Biochemist: How does a nanobody grip a mostly helical site where greasy side chains lie among lysines and glutamines? The target is a UPF0033 domain-containing protein from Gammaproteobacteria.

Target sequence: MSHQTLDMSGHNCPMPILKTKQALTAMNAKDTIEVICTDKGSTKDFIAFCNQTGNALISHSDQDNHFIFHIEKS

Starting nanobody, numbered sequentially rather than by antibody convention: QVQLQESGGGLVQAGGSLRLSCAVSGSISSDATMDWYRQAPGKQRELVASLIDPSFTYYADSVKGRFTITRDNAKNTVYLQMNSLKPEDTAVYYCHADMLISKTTTETEEYWGQGTQVTVSS

This is the structural model for those sequences.
């Protein structure tokens, strides 16, 4: 089980999703990734992405100017 | 070596439909991200639709509900179905691919087509 962080601050939709998908493709089951975003649409996008692709959105924070998503590869 | 070739552009009246095709030659993974971009005269190139994952598709707000991106792996072709076309959809449309070089790296390669002109008259 491994963990990595992907900083997508300053990137707009859909670039954070695209880069997260690419990282997940290279990951093994049960590996985790933390994604940092500043785009206000990020929470909606990551919820939809994880639901539709079957990866687990373990947790997320939604604070001023910062959104952090903790995702586990299924 | 991967090459992308667009076709299906042309002149169409407002309210009409067109289907763009992007023929992919060479070996590209089925999980590659396939996109359509467009560039109108005097404007920056903008993302129109992205097939980020087989189960997750993105559309720009300006085309949502009117355009549909699909991929036919058997024909090695990506399509953009454009319905209810408006004059503001006039642009050169580009096919784009972004894929991982290998499973042991997160490096990617990008490929661009040469573009196809779409002109929507009022």
């Amino acid at each position: 089980m491994s963990h990595q962080t992907l900083d997508m601050s300053g990137h707009n939709c859909p670039m954070p999703i695209l880069k997260t998908k690419q990282a997940l493709t290279a990951m093994n089951a049960k590996d985790t990734i933390e994604v940092i975003c500043t785009d206000k649409g990020s929470t909606k996008d990551f919820i939809a992405f994880c639901n539709q692709t079957g990866n687990a959105l373990i947790s997320h924070s939604d604070q001023d100017n910062h959104f952090i998503f903790h995702i586990e590869k299924s | 070596q991967v090459q992308l070739q667009e076709s299906g552009g042309g002149l169409v009246q407002a309210g009409g439909s067109l289907r763009l095709s992007c023929a992919v030659s060479g070996s590209i993974s089925s999980d590659a991200t396939m996109d359509w971009y467009r560039q109108a005269p005097g404007k920056q190139r903008e993302l129109v639709a992205s097939l980020i994952d087989p189960s997750f598709t993105y559309y720009a707000d300006s085309v949502k509900g009117r355009f549909t991106i699909t991929r036919d792996n058997a024909k090695n072709t990506v399509y953009l179905q454009m319905n209810s076309l408006k004059p503001e959809d006039t642009a050169v449309y580009y096919c784009h691919a972004d894929m991982l070089i290998s499973k042991t790296t997160t490096e990617t390669e990008e490929y661009w087509g040469q573009g196809t002109q779409v002109t929507v008259s009022s």

Structural biologist: It has to cover the nonpolar surface without stranding polar groups. All structures and binding effects here are computed, not measured.

Biochemist: In the binder's CDR2, Asp53 rests against the target's Thr53. Does D53Y leave binding unchanged?

Structural biologist: No, predicted binding falls sharply, and no reliable pose emerges. The ring may be too bulky here.

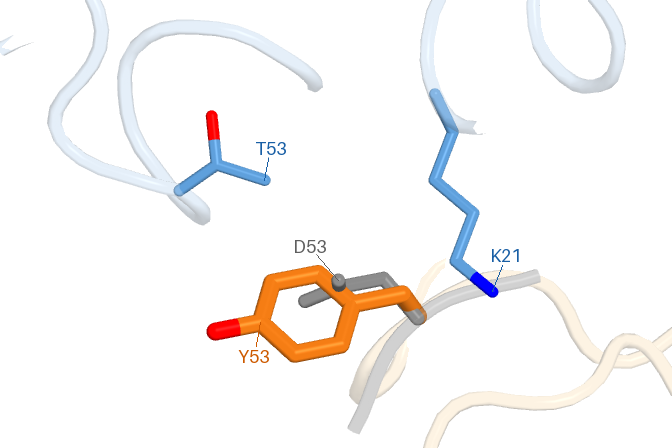
D53Y near target Lys21 and Thr53, with the old side chain gray, the new one orange and target residues blue. Here and below, any dashes link polar atoms that lie close in one sampled model; the description keeps to bonds found in a majority of the models.

Biochemist: Phe56, also in CDR2, lies against target Ile17, Ala48 and Phe49. What does F56W do to the complex?

Structural biologist: It greatly weakens it in the model, leaving the pose uncertain. An indole probably outgrows this hydrophobic patch.

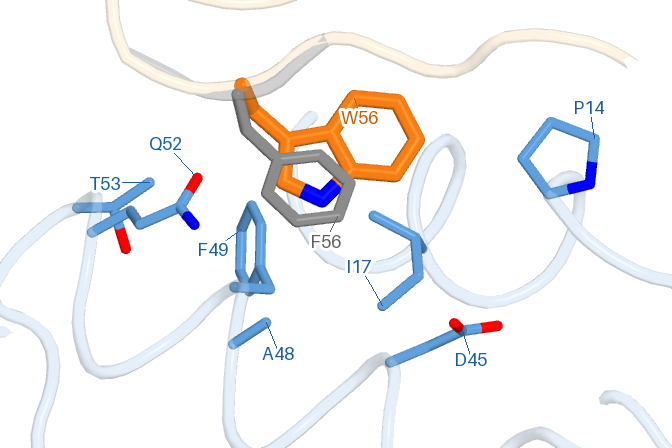
F56W overlaid on the parent's pose, with target Ile17, Ala48 and Phe49.

Biochemist: CDR1's Ala32 grazes target Lys21, and CDR2's Ser55 hydrogen-bonds to the target backbone at Gln52. Your estimate for A32F/S55V?

Structural biologist: Binding is likely much impaired, with no dependable pose. Crowding or the missing hydroxyl could be responsible.

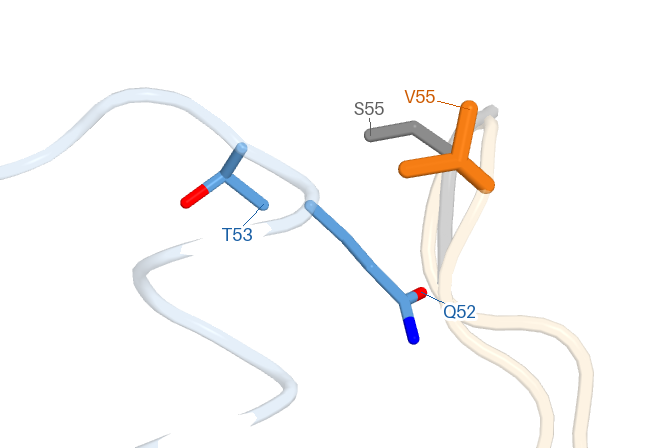
S55V beside target Gln52 and Thr53.

Biochemist: CDR2's Ile52 touches target Pro14, Ile17, Leu18 and Lys21, with a backbone hydrogen bond to that lysine. Does I52D/S55T, which also alters the Gln52-bonding serine, leave binding unchanged?

Structural biologist: No, computed binding drops steeply and the pose is unresolved. Burying a carboxylate is the likelier cost, though neither replacement is isolated.

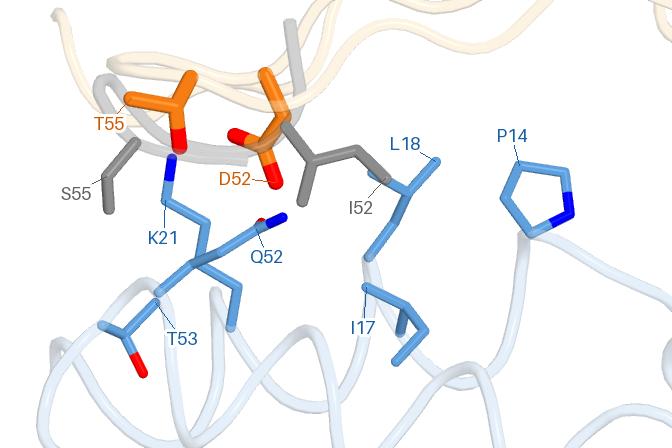
I52D/S55T with target Pro14, Ile17, Leu18, Lys21 and Gln52.

Biochemist: In CDR3, Asp98 hydrogen-bonds to target Gln22, while Thr106 has no lasting contact. What does D98E/T106V do?

Structural biologist: It strengthens the predicted complex and becomes the parent sequence. Glu98 keeps the hydrogen bond and adds a salt bridge to target Lys19. Binder Val106 and Thr108 meet Gln22, and binder Lys103 reaches target Ala26. Longer reach and extra packing may both help.

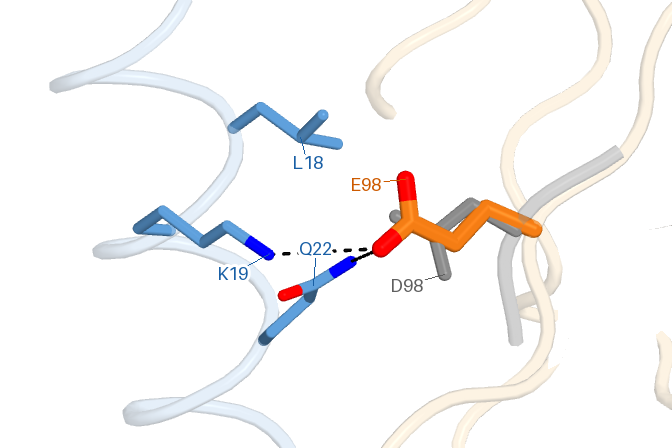
D98E with target Leu18, Lys19 and Gln22.

Biochemist: Ile52 covers the patch around target Ile17, and CDR3's Leu100 touches target Thr25. How would I52Q/L100T fare?

Structural biologist: Far worse, by prediction, with no trustworthy pose. Both replacements make hydrophobic contacts more polar, and either could be costly.

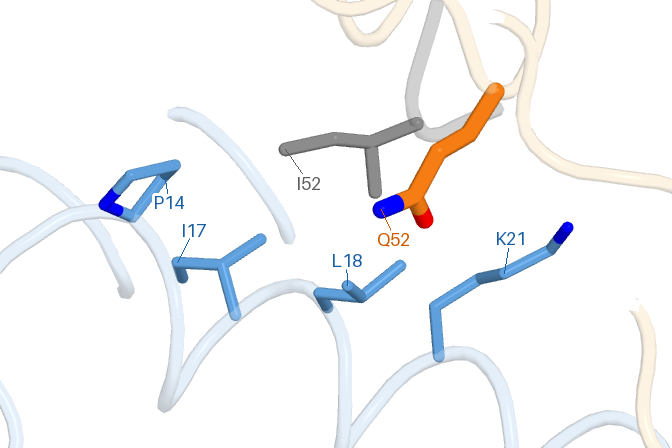
I52Q overlaid on the parent's pose, with target Pro14, Ile17, Leu18 and Lys21.

Biochemist: Back to Asp53, against target Thr53. Does D53A leave binding unchanged?

Structural biologist: No, modelled binding goes down. Alanine hardly reaches Thr53, although binder Thr33 gains a hydrogen bond to Lys21 and Leu100 meets Ala26. Since both tyrosine and alanine lose, aspartate's size and its charge near Lys21 may matter.

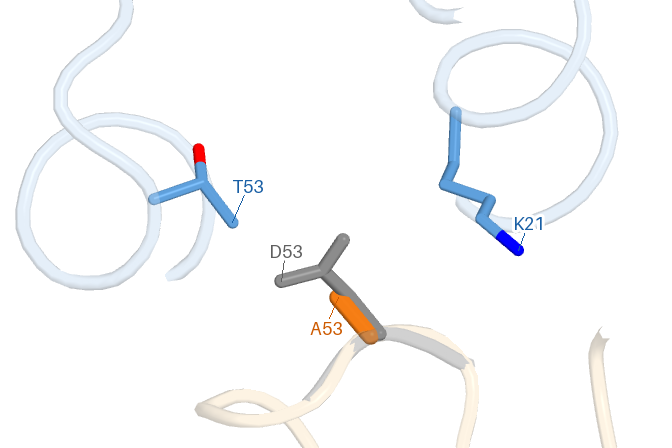
D53A with target Lys21 and Thr53.

Biochemist: CDR1's Thr33 leans on target Leu18. What does T33S do to the complex?

Structural biologist: Nothing notable is predicted, and the parent sequence stays. Serine only brushes Leu18, while binder Asp53 gains a salt bridge to Lys21. The methyl seems dispensable, or its loss is offset.

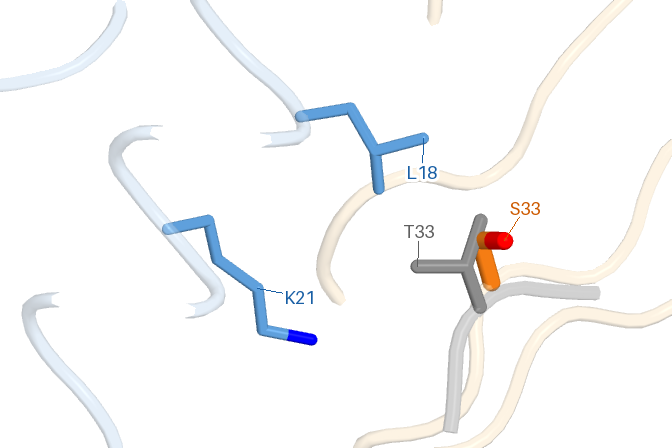
T33S with target Leu18 and Lys21.

Biochemist: Ser55 now rests on target Gln52 and Thr53, and Phe56 on Ile17, Ala48 and Phe49. Estimate the effect of S55L/F56Y.

Structural biologist: It likely improves binding, and this mutant becomes the parent sequence. Leu55 contacts Thr53, while Tyr56 keeps the ring's partners and adds Gln52. Tyrosine may suit a greasy patch with a polar rim, but leucine could share the credit.

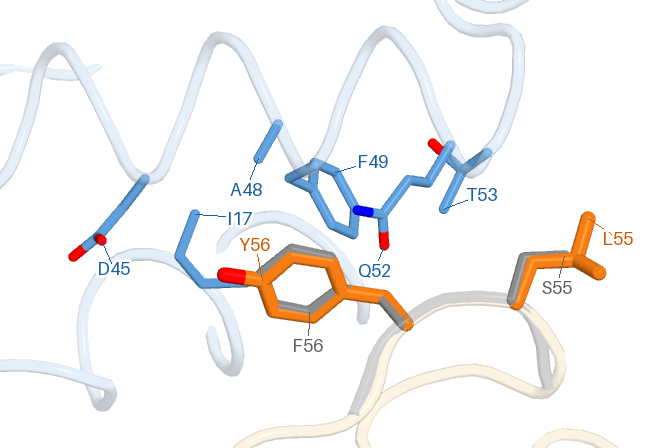
S55L/F56Y with target Ile17, Ala48, Phe49, Gln52 and Thr53.

Biochemist: With Tyr56 spanning that patch and Gln52, does Y56H leave binding unchanged?

Structural biologist: No, expected binding plunges, and no convincing pose remains. Imidazole is probably too small and polar.

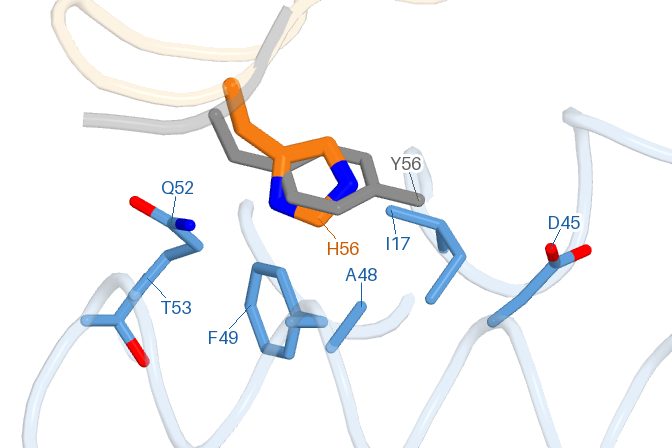
Y56H with target Ile17, Ala48, Phe49 and Gln52.

Biochemist: CDR3's Lys103 touches target Ala26, and its Thr108 touches Gln22. What does K103M/T108N do?

Structural biologist: It weakens the modelled complex greatly. Yet Met103 still meets Ala26, Asn108 hydrogen-bonds to Gln22, and binder Asp53 pairs with Lys21. The contacts don't explain the loss.

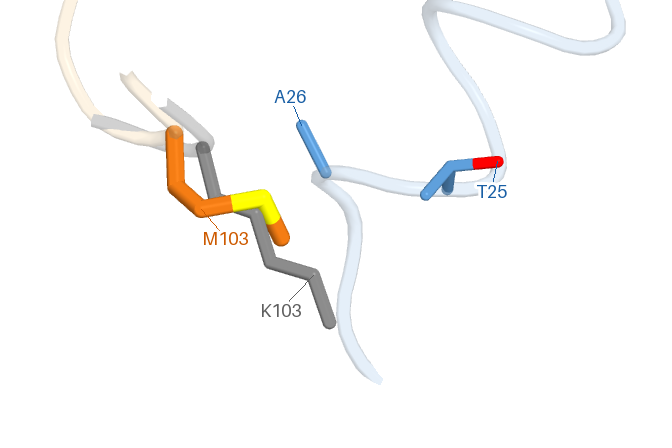
K103M beside target Thr25 and Ala26.

Biochemist: Asp53 sits on target Thr53, and Lys103 on Ala26. Your estimate for D53Q/K103I?

Structural biologist: Binding is likely severely impaired, and the pose is indeterminate. Each position has lost its charge in other weakened mutants, so either could contribute.

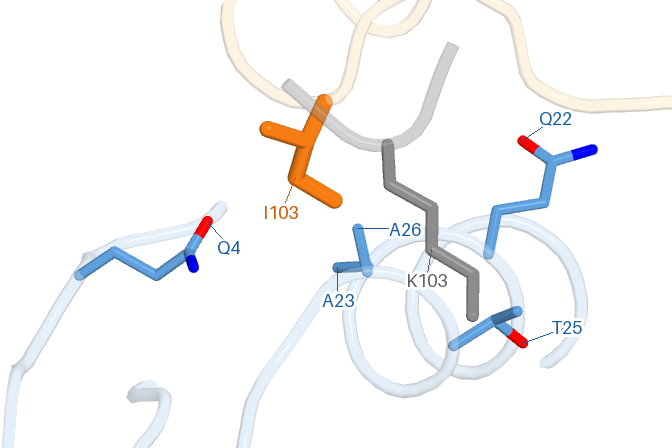
K103I overlaid on the parent's pose, with target Gln22, Thr25 and Ala26.

Biochemist: CDR2's Thr57 makes no persistent target contact. Does T57A leave binding unchanged?

Structural biologist: No, predicted binding goes up, giving a new parent sequence. Alanine makes no steady contact either, and Glu98 loses its bridge to Lys19, so the contacts offer no explanation. An effect on loop shape is conceivable.

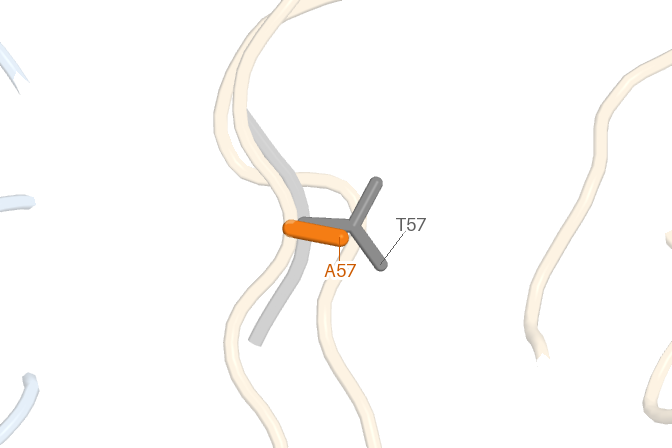
T57A, with no target residue close enough to be drawn.

Biochemist: Leu100 lies on target Thr25, and Thr108 on Gln22. What does L100I/T108M do to the complex?

Structural biologist: It weakens it substantially in the prediction. Ile100 meets Ala26 instead, and Met108 stays on Gln22, but binder Val106 loses that glutamine. The altered shapes may unsettle CDR3.

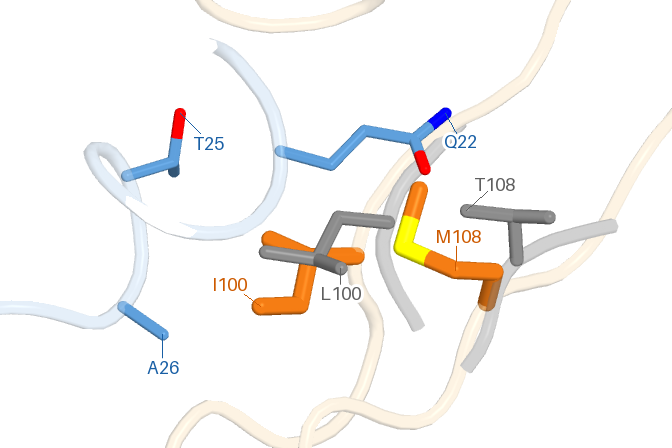
L100I/T108M with target Gln22, Thr25 and Ala26.

Biochemist: Estimate the effect of L100P alone, at that same Thr25 contact.

Structural biologist: It likely impairs binding badly. Proline holds no contact and Val106 leaves Gln22, which presumably reflects a distorted loop. Binder Asp31 reaches Thr25, and the Asp53–Lys21 and Glu98–Lys19 salt bridges form, without compensating.

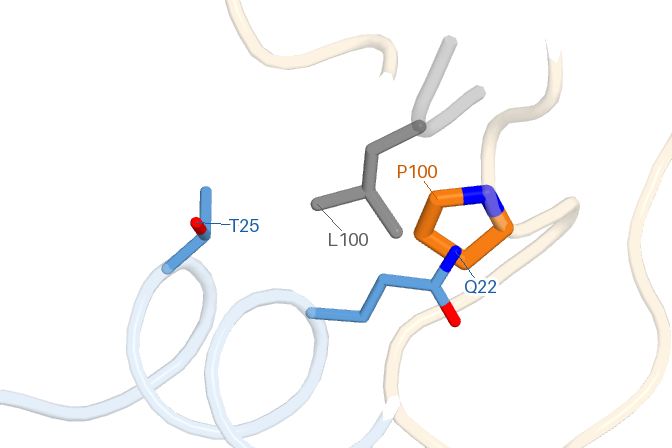
L100P with target Gln22 and Thr25.

Biochemist: Tyr56 touches target Ile17, Ala48, Phe49 and Gln52, and Leu100 touches Thr25. Does Y56F/L100P leave binding unchanged?

Structural biologist: No, computed binding is far weaker. Phe56 loses only Gln52, but Pro100, Lys103 and Val106 all lose their target contacts. Proline alone is very costly, so this says little about the hydroxyl.

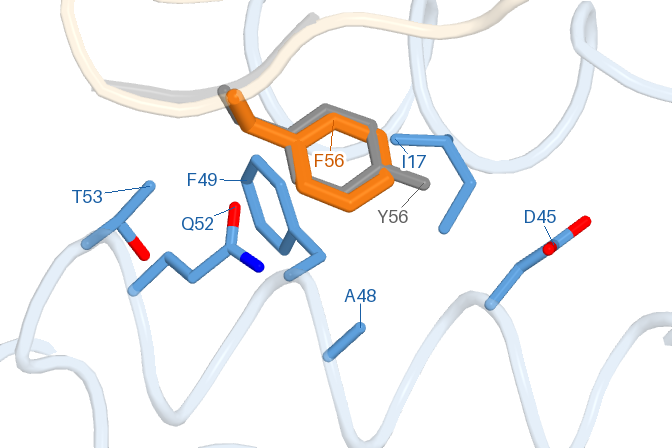
Y56F with target Ile17, Ala48, Phe49 and Gln52.

Biochemist: Tyr56 covers that same patch, and Val106 rests on target Gln22. What does Y56M/V106K do?

Structural biologist: It markedly weakens the predicted complex, and the pose shifts. Met56 keeps only Phe49 and Gln52, and Lys106 meets Ala26. Ile52 loses Pro14 and its hydrogen bond, and Asp53 leaves Thr53. Binder Thr33, Asp35 and Leu47 find target Gln22, Leu18 and Met15, respectively. Either replacement might dislodge the binder.

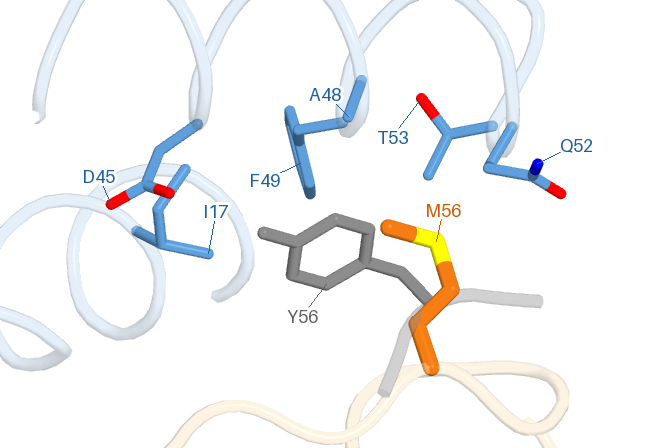
Y56M with target Ile17, Ala48, Phe49 and Gln52.

Biochemist: Which design comes out best overall?

Structural biologist: The one carrying S55L/F56Y/T57A/D98E/T106V. It is predicted to bind far better than the start, with a confidently modelled interface.

Final sequence: QVQLQESGGGLVQAGGSLRLSCAVSGSISSDATMDWYRQAPGKQRELVASLIDPLYAYYADSVKGRFTITRDNAKNTVYLQMNSLKPEDTAVYYCHAEMLISKTTVETEEYWGQGTQVTVSS

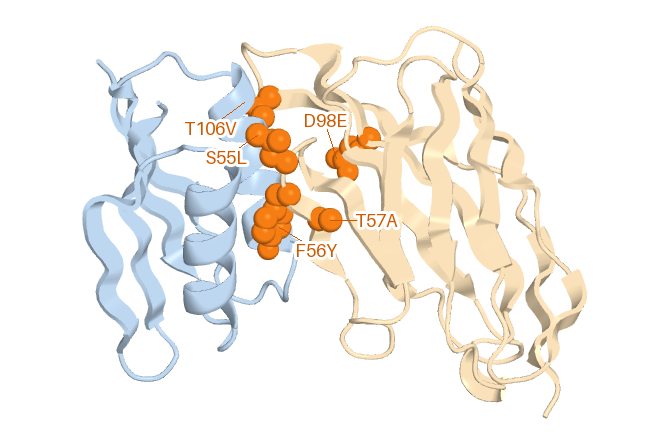
The final complex, target pale blue and binder pale orange, with side chains that differ from the start as orange spheres.

Biochemist: So what does this target want?

Structural biologist: The predictions favor a hydrophobic center, with binder Ile52 over Pro14, Ile17 and Leu18, and a six-membered aromatic ring at 56 against Ile17, Ala48 and Phe49, best seen as tyrosine alongside Leu55. Binder Leu47 and Tyr58 cover Pro14, and the backbones of Asp31 and Ile52 bond to Lys21, though 31, 47 and 58 are never varied. Aspartate is preferred at 53 and alanine at 57. In CDR3, the favored set is Leu100 on Thr25, Lys103 on Ala26, and Glu98, Val106 and Thr108 around Gln22.

The models argue against tryptophan or histidine at 56, tyrosine or alanine at 53, proline at 100 and, from paired replacements only, polar residues at 52. An added salt bridge does not by itself signal stronger predicted binding.